Scientist: The target is the HTH-type transcriptional regulator SarZ from Bacillota: MDYSLLAGQLLNVQANLLQVPAYQQLSKMVRGELFVLNYLATHETAIHPKELSKKMAVSTARITSLLHHMEEKGLIARSSDLSDNRQIFVRLTENGVNAIQKARAEVISRVSSLLEALGPEDAREYIRIQEKILDNFLGNS

The starting binder is a 76-residue minibinder: MSFADQVFALGDKLMKRAFAAKRASKDETVKQKLENLADKIFEIQEAINDNEDNDAFLRAARTQLLKYRKQIEALE

Computed backbone of the complex, before any changes:
Amino acid sequence: MDYSLLAGQLLNVQANLLQVPAYQQLSKMVRGELFVLNYLATHETAIHPKELSKKMAVSTARITSLLHHMEEKGLIARSSDLSDNRQIFVRLTENGVNAIQKARAEVISRVSSLLEALGPEDAREYIRIQEKILDNFLGNS
Amino acid sequence: MSFADQVFALGDKLMKRAFAAKRASKDETVKQKLENLADKIFEIQEAINDNEDNDAFLRAARTQLLKYRKQIEALE
Repeated sequence: MDYSLLAGQLLNVQANLLQVPAYQQLSKMVRGELFVLNYLATHETAIHPKELSKKMAVSTARITSLLHHMEEKGLIARSSDLSDNRQIFVRLTENGVNAIQKARAEVISRVSSLLEALGPEDAREYIRIQEKILDNFLGNS
Repeated sequence: MSFADQVFALGDKLMKRAFAAKRASKDETVKQKLENLADKIFEIQEAINDNEDNDAFLRAARTQLLKYRKQIEALE
């Protein structure tokens, strides 16, 4: 059992997986505009830009640019904290909700096609392995 | 500031300029072209996050942003 050899094999596989449509769609959901839309859609509380900076691992200046771009496109809106005027909250607009719903539907379609191509046994095993990785690195034990 | 930060900031300046020109225009075709340019600028900015230390990418990104600047100027 040589984990260095297996890591080399995984590196080669990962380099080619970037060409698979399901992985391309999944990668869009974890960064940039779609990450913000998805985060706001799955959390009912507004969020401060500084918190997004930490979650996305980009500078606050770049988060400010991202939010400005999304606001100009009508995808998000800002509101003030009524109890503390120094805090700004970001929320989805109706157009923002529609945009993330469309993006999520496309991801589900692409991932469903991938899982169907694997077949039911391998699809279940793929999910099980992904969950095992999360359990080992997110401290669920 | 890093080179990546400088190229990113150029994108910010141009994106704000494009949206300002969009708000000032009365021509719906011009407004759409300016929004498309802002979206292209934003795509470059997102790619900078994955290419912070890639000088060849950053030089190409800056060159492309300067071409977008000329297109914005033509629409103002």

Where do they meet?

Colleague: Binder helices 1 and 2 lie against target helical residues E33, R62, S65, L66, H68, H69, E72 and K73, and loop residues R31, G32 and V58. All structures and binding effects here are computed from modelled interfaces, not measured.

Scientist: The first round is binder edit F8→Y, where F8 rests against target R62 and S65. Should it bind worse than the starting design?

Colleague: No, it should bind better, and becomes the running best. Y8 keeps both contacts. A hydroxyl may suit these polar neighbours, though no new bond appears.

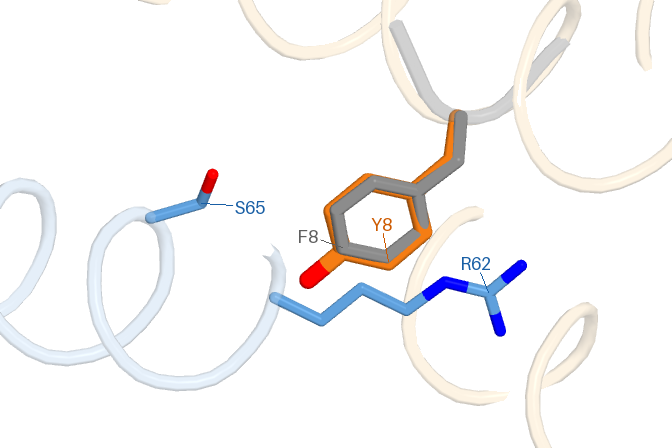
F8→Y beside target R62 and S65, with the old side chain gray, the new one orange and target residues blue. Each close-up shows one of several predicted models, with close polar atoms joined by dashes; the text goes by what most predictions agree on, which may be fewer bonds.

Scientist: Next come A4→S and F19→Y. A4 grazes target R62, and F19 lies on target H69 and E72. A weaker or stronger partner?

Colleague: Stronger, the models suggest, so both carry forward. The new hydroxyls form hydrogen bonds, S4 to target R62 and Y19 to target H69. Either could explain the gain.

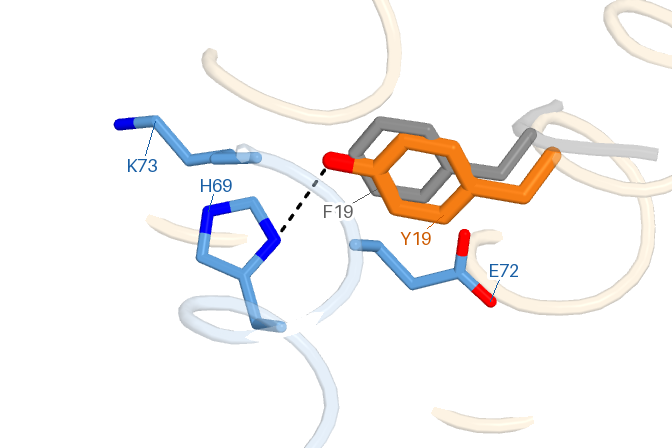
F19→Y with target H69, E72 and K73.

Scientist: Would Y8→R, Y19→K, A38→R and D50→F mature affinity? The tyrosines hold the contacts just described, A38 brushes target H69, and D50 pairs with target R31.

Colleague: No, predicted affinity erodes sharply, and no reliable pose emerges. Adding positive charges near a site rich in arginine and lysine may cause repulsion, but no single edit is isolated.

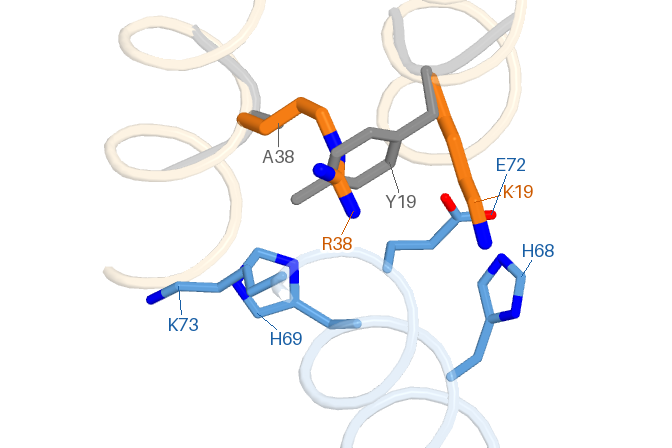
Y19→K and A38→R, laid onto the earlier pose, with target H68, H69, E72 and K73.

Scientist: Take Y8→F, E35→S, F42→Y and N49→F. Y8 sits on target R62 and S65, E35 has no lasting contact, F42 touches target E33, L66 and H69, and N49 meets target V58 and R62. Bad news?

Colleague: Yes, predicted binding suffers. Y42 bonds to the target's E33 backbone, but F49 loses the hydrogen bond to target R62. That loss and undoing the favorable Y8 may both contribute.

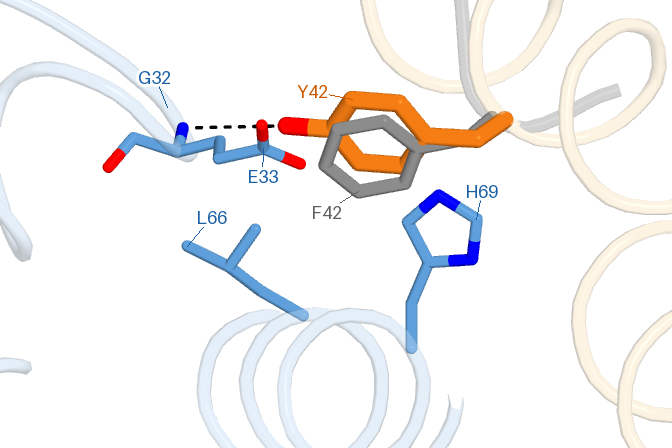
F42→Y with target G32, E33, L66 and H69.

Scientist: Now Y8→F comes with N49→E, replacing two of target R62's partners. Should it bind worse than the running best?

Colleague: Yes, it should be far worse, with no trustworthy pose. Glutamate near arginine sounds attractive, but binder D5 and E52 already pair with that residue, so acids may crowd. The Y8 reversal clouds the cause.

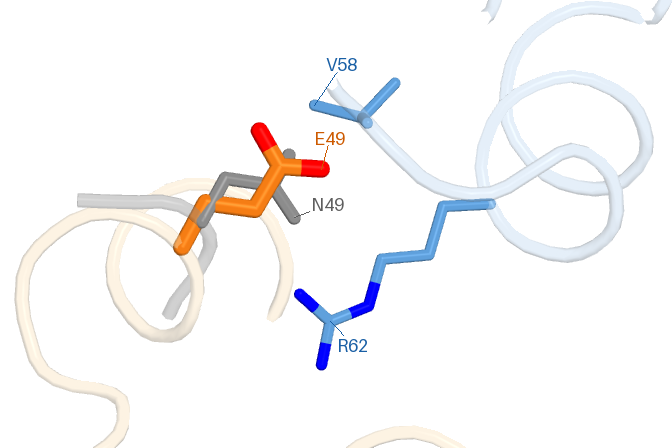
N49→E with target V58 and R62.

Scientist: What about F42→H alone, replacing the ring against target E33, L66 and H69? Weaker or stronger?

Colleague: Stronger, by prediction, and it is the new running best. H42 stays on target L66 and H69, while binder Y8 gains a hydrogen bond to the target's R62 backbone, and binder D39 one to target H69. A compact polar ring may fit this partly polar patch better.

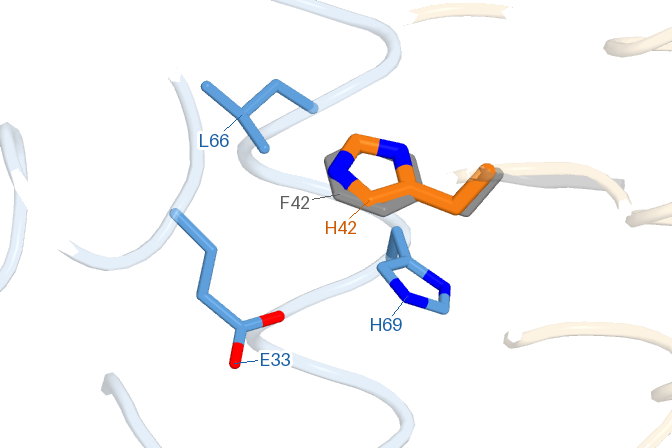
F42→H with target E33, L66 and H69.

Scientist: Would Y19→F, I41→A, Q45→E and E46→Q mature affinity? Y19 bonds to target H69 and touches E72. I41 has no stable contact, Q45 skims target S65, and E46 skims target G32, E33 and L66.

Colleague: Yes, predicted affinity rises, and all four are kept. E45 hydrogen-bonds to target S65, F19 covers target H69 and E72, and binder M15 and K16 settle against target H68. The credit can't be divided, but the hydroxyl at 19 seems dispensable.

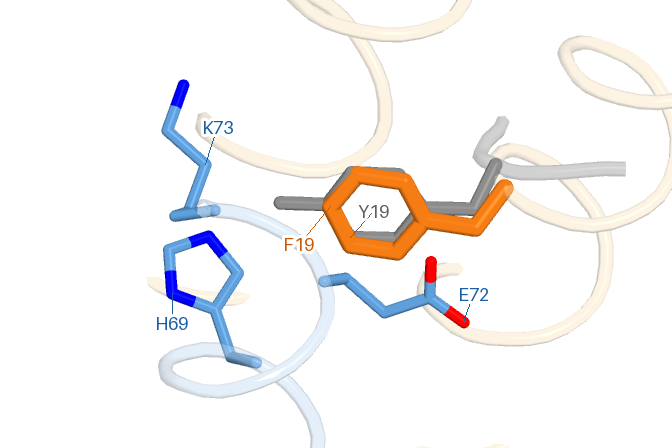
Y19→F with target H69, E72 and K73.

Scientist: Then D12→Y, K16→R, R23→K and I48→N. The old residues respectively bond to target S65, lie on H68, pair with E72 and graze R62. Is that bad for binding?

Colleague: Yes, predicted binding falls steeply. R16 and K23 keep their contacts, but Y12 loses the hydrogen bond to target S65. Binder S4 and D5 also release target R62, and binder H42 loses a bond to target E33. The bulky tyrosine may shift the interface, though it isn't tested alone.

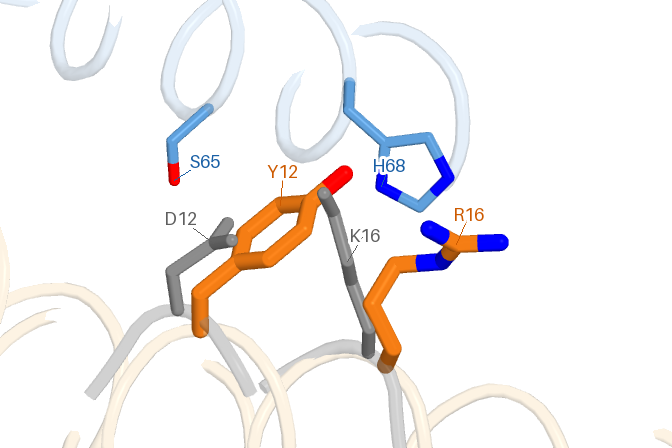
D12→Y and K16→R with target S65 and H68.

Scientist: E52→Y changes a binder loop residue that forms a salt bridge with target R62. Should we expect worse binding?

Colleague: Yes, much worse is expected. Y52 hardly reaches that arginine, and binder S4 loses its bond to it too. The negative charge probably matters here.

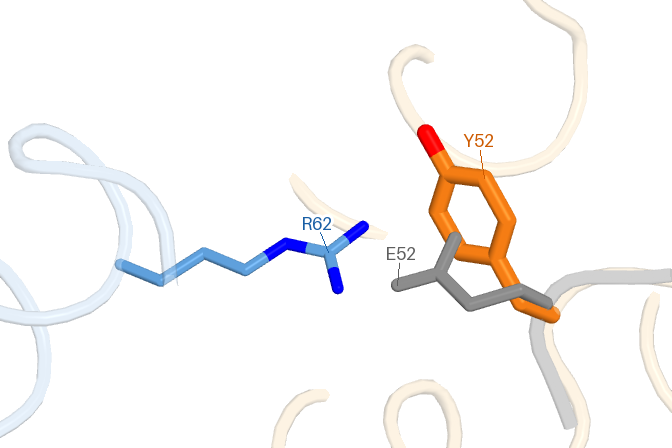
E52→Y with target R62.

Scientist: F19→L replaces the ring lying across target H69 and E72. A weaker or stronger partner?

Colleague: Far weaker, in the model. L19 touches target K73 instead, and binder M15 and K16 leave target H68. A flat aromatic face seems to seat helix 1 in a way leucine cannot.

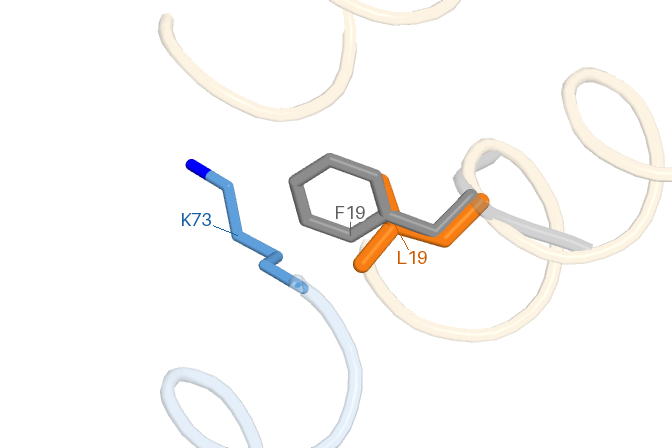
F19→L with target K73, the old binder laid onto the new pose.

Scientist: D39 hydrogen-bonds to target H69 and forms a salt bridge with target K73. Would D39→I mature affinity?

Colleague: No, computed affinity drops heavily, with no dependable pose. Isoleucine's side chain can make neither bond, which likely explains it.

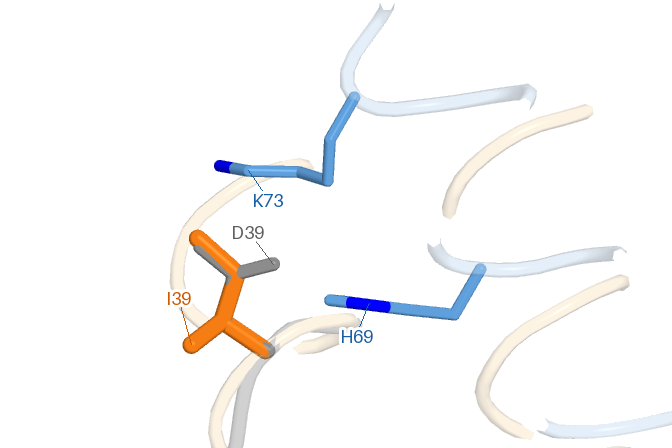
D39→I, laid onto the earlier pose, with target H69 and K73.

Scientist: In the running best, H42 bonds to target E33 and nestles against L66 and H69. Is H42→Q bad news?

Colleague: Yes, modelled binding suffers. Q42 still touches target L66 and H69 but loses E33, and binder E35 loses a salt bridge to target K73. Polarity alone apparently cannot replace histidine's shape.

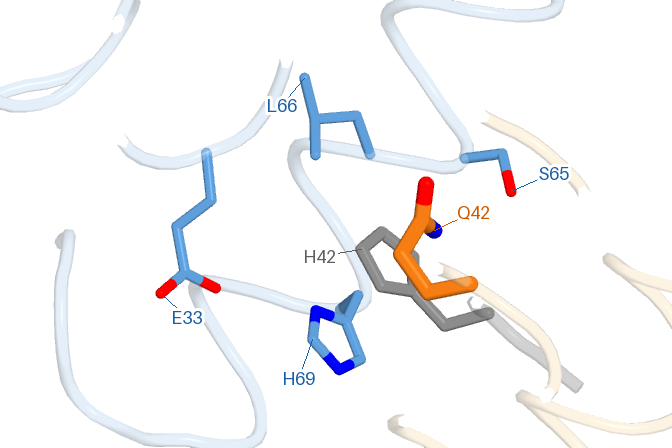
H42→Q with target E33, S65, L66 and H69.

Scientist: Consider F19→L, R23→M, E45→M and N49→P. Between them, the old residues engage target H69, E72, S65, V58 and R62. Should this bind worse?

Colleague: Yes, it should be far worse, and the pose is uncertain. L19 already fares badly alone. The other edits remove polar partners, and proline may distort helix 2.

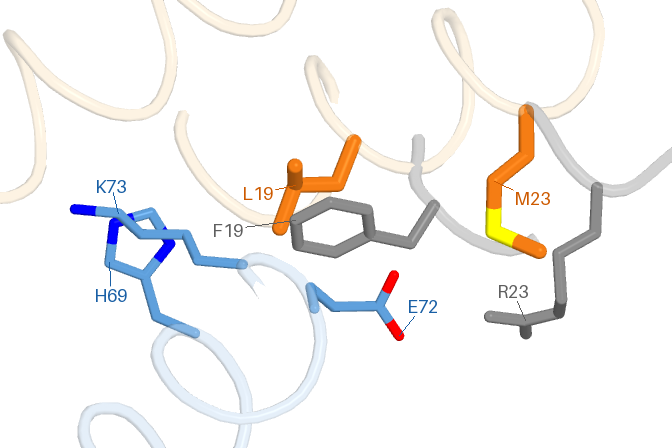
F19→L and R23→M with target H69, E72 and K73.

Scientist: H42→W puts a larger ring where histidine meets target E33, L66 and H69. Weaker or stronger?

Colleague: Weaker, the prediction says. W42 reaches target S65 and bonds to H69, but the bond to target E33 goes, as does binder S4's to target R62. The added bulk may nudge the binder out of place.

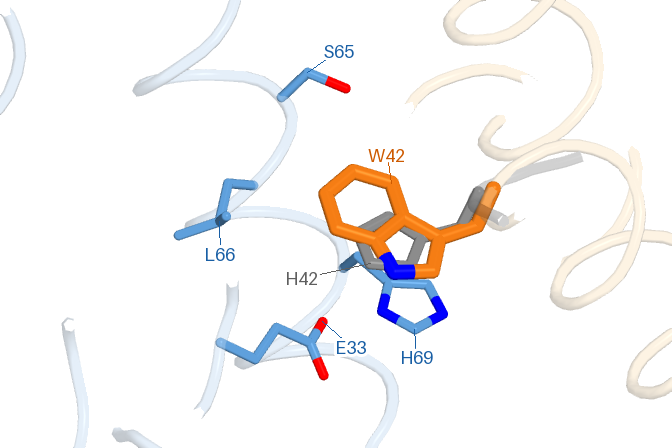
H42→W with target E33, S65, L66 and H69.

Scientist: Would Y8→R with R23→L mature affinity? Y8 leans on target R62, and R23 pairs with target E72.

Colleague: No, predicted affinity erodes greatly, leaving no convincing pose. R8 may repel target R62, while L23 cannot form the salt bridge. Either could be responsible.

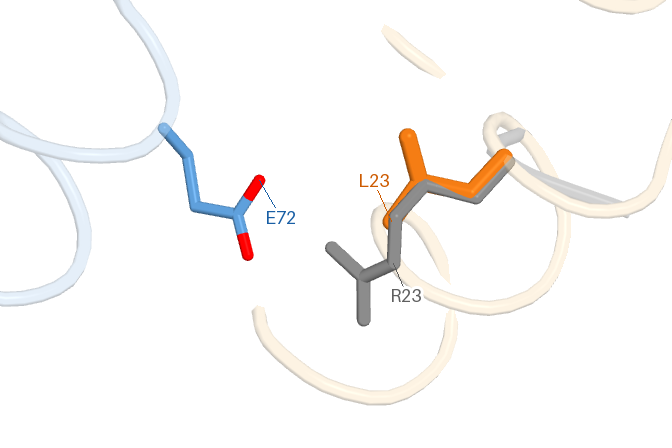
R23→L, laid onto the earlier pose, with target E72.

Scientist: D5 forms a salt bridge with target R62. Is D5→I bad news?

Colleague: Yes, computed binding suffers badly, and no pose is credible. As at binder position 52, the arginine seems to need its acidic partner.

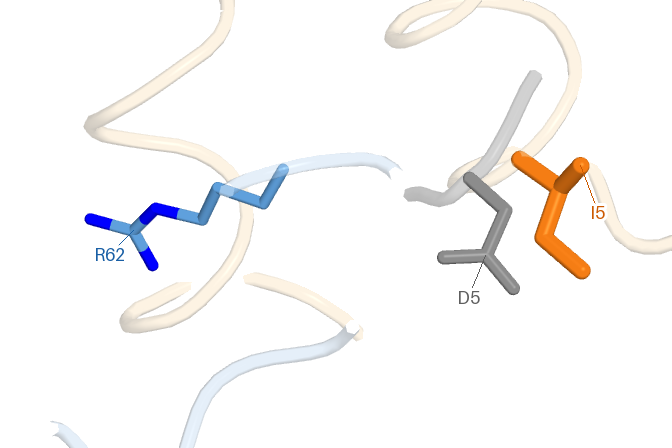
D5→I with target R62.

Scientist: Which design comes out best overall?

Colleague: The one from round seven, predicted to bind far better than the start, with a confidently modelled interface. It carries A4→S, F8→Y, I41→A, F42→H, Q45→E and E46→Q: MSFSDQVYALGDKLMKRAFAAKRASKDETVKQKLENLADKAHEIEQAINDNEDNDAFLRAARTQLLKYRKQIEALE

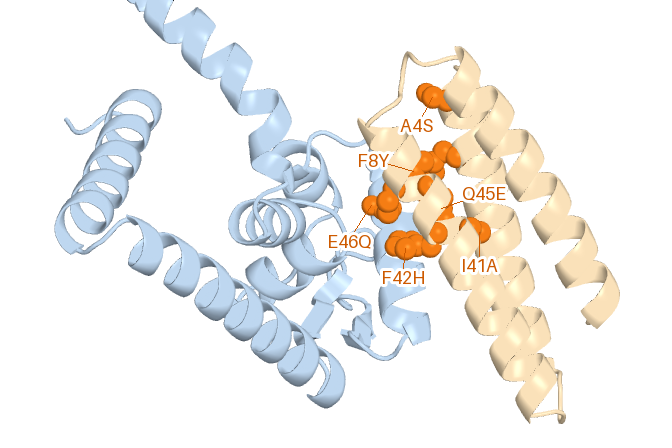
The final complex, with the target pale blue, the binder pale orange and side chains that differ from the start as orange spheres.

Scientist: So what does this target want from a binder?

Colleague: The predictions favor acids at binder positions 5 and 52 for target R62, and at 39 for target H69 and K73. They also favor tyrosine at 8, an aromatic ring at 19, and histidine at 42 over phenylalanine, glutamine or tryptophan.

Support is less direct for binder S4 and N49 at target R62, D12 and E45 at target S65, and R23 at target E72, since those change only in groups. The models argue against swapping the key acids for uncharged bulk, putting leucine at 19 and, more tentatively, adding positive charge near the target's basic residues.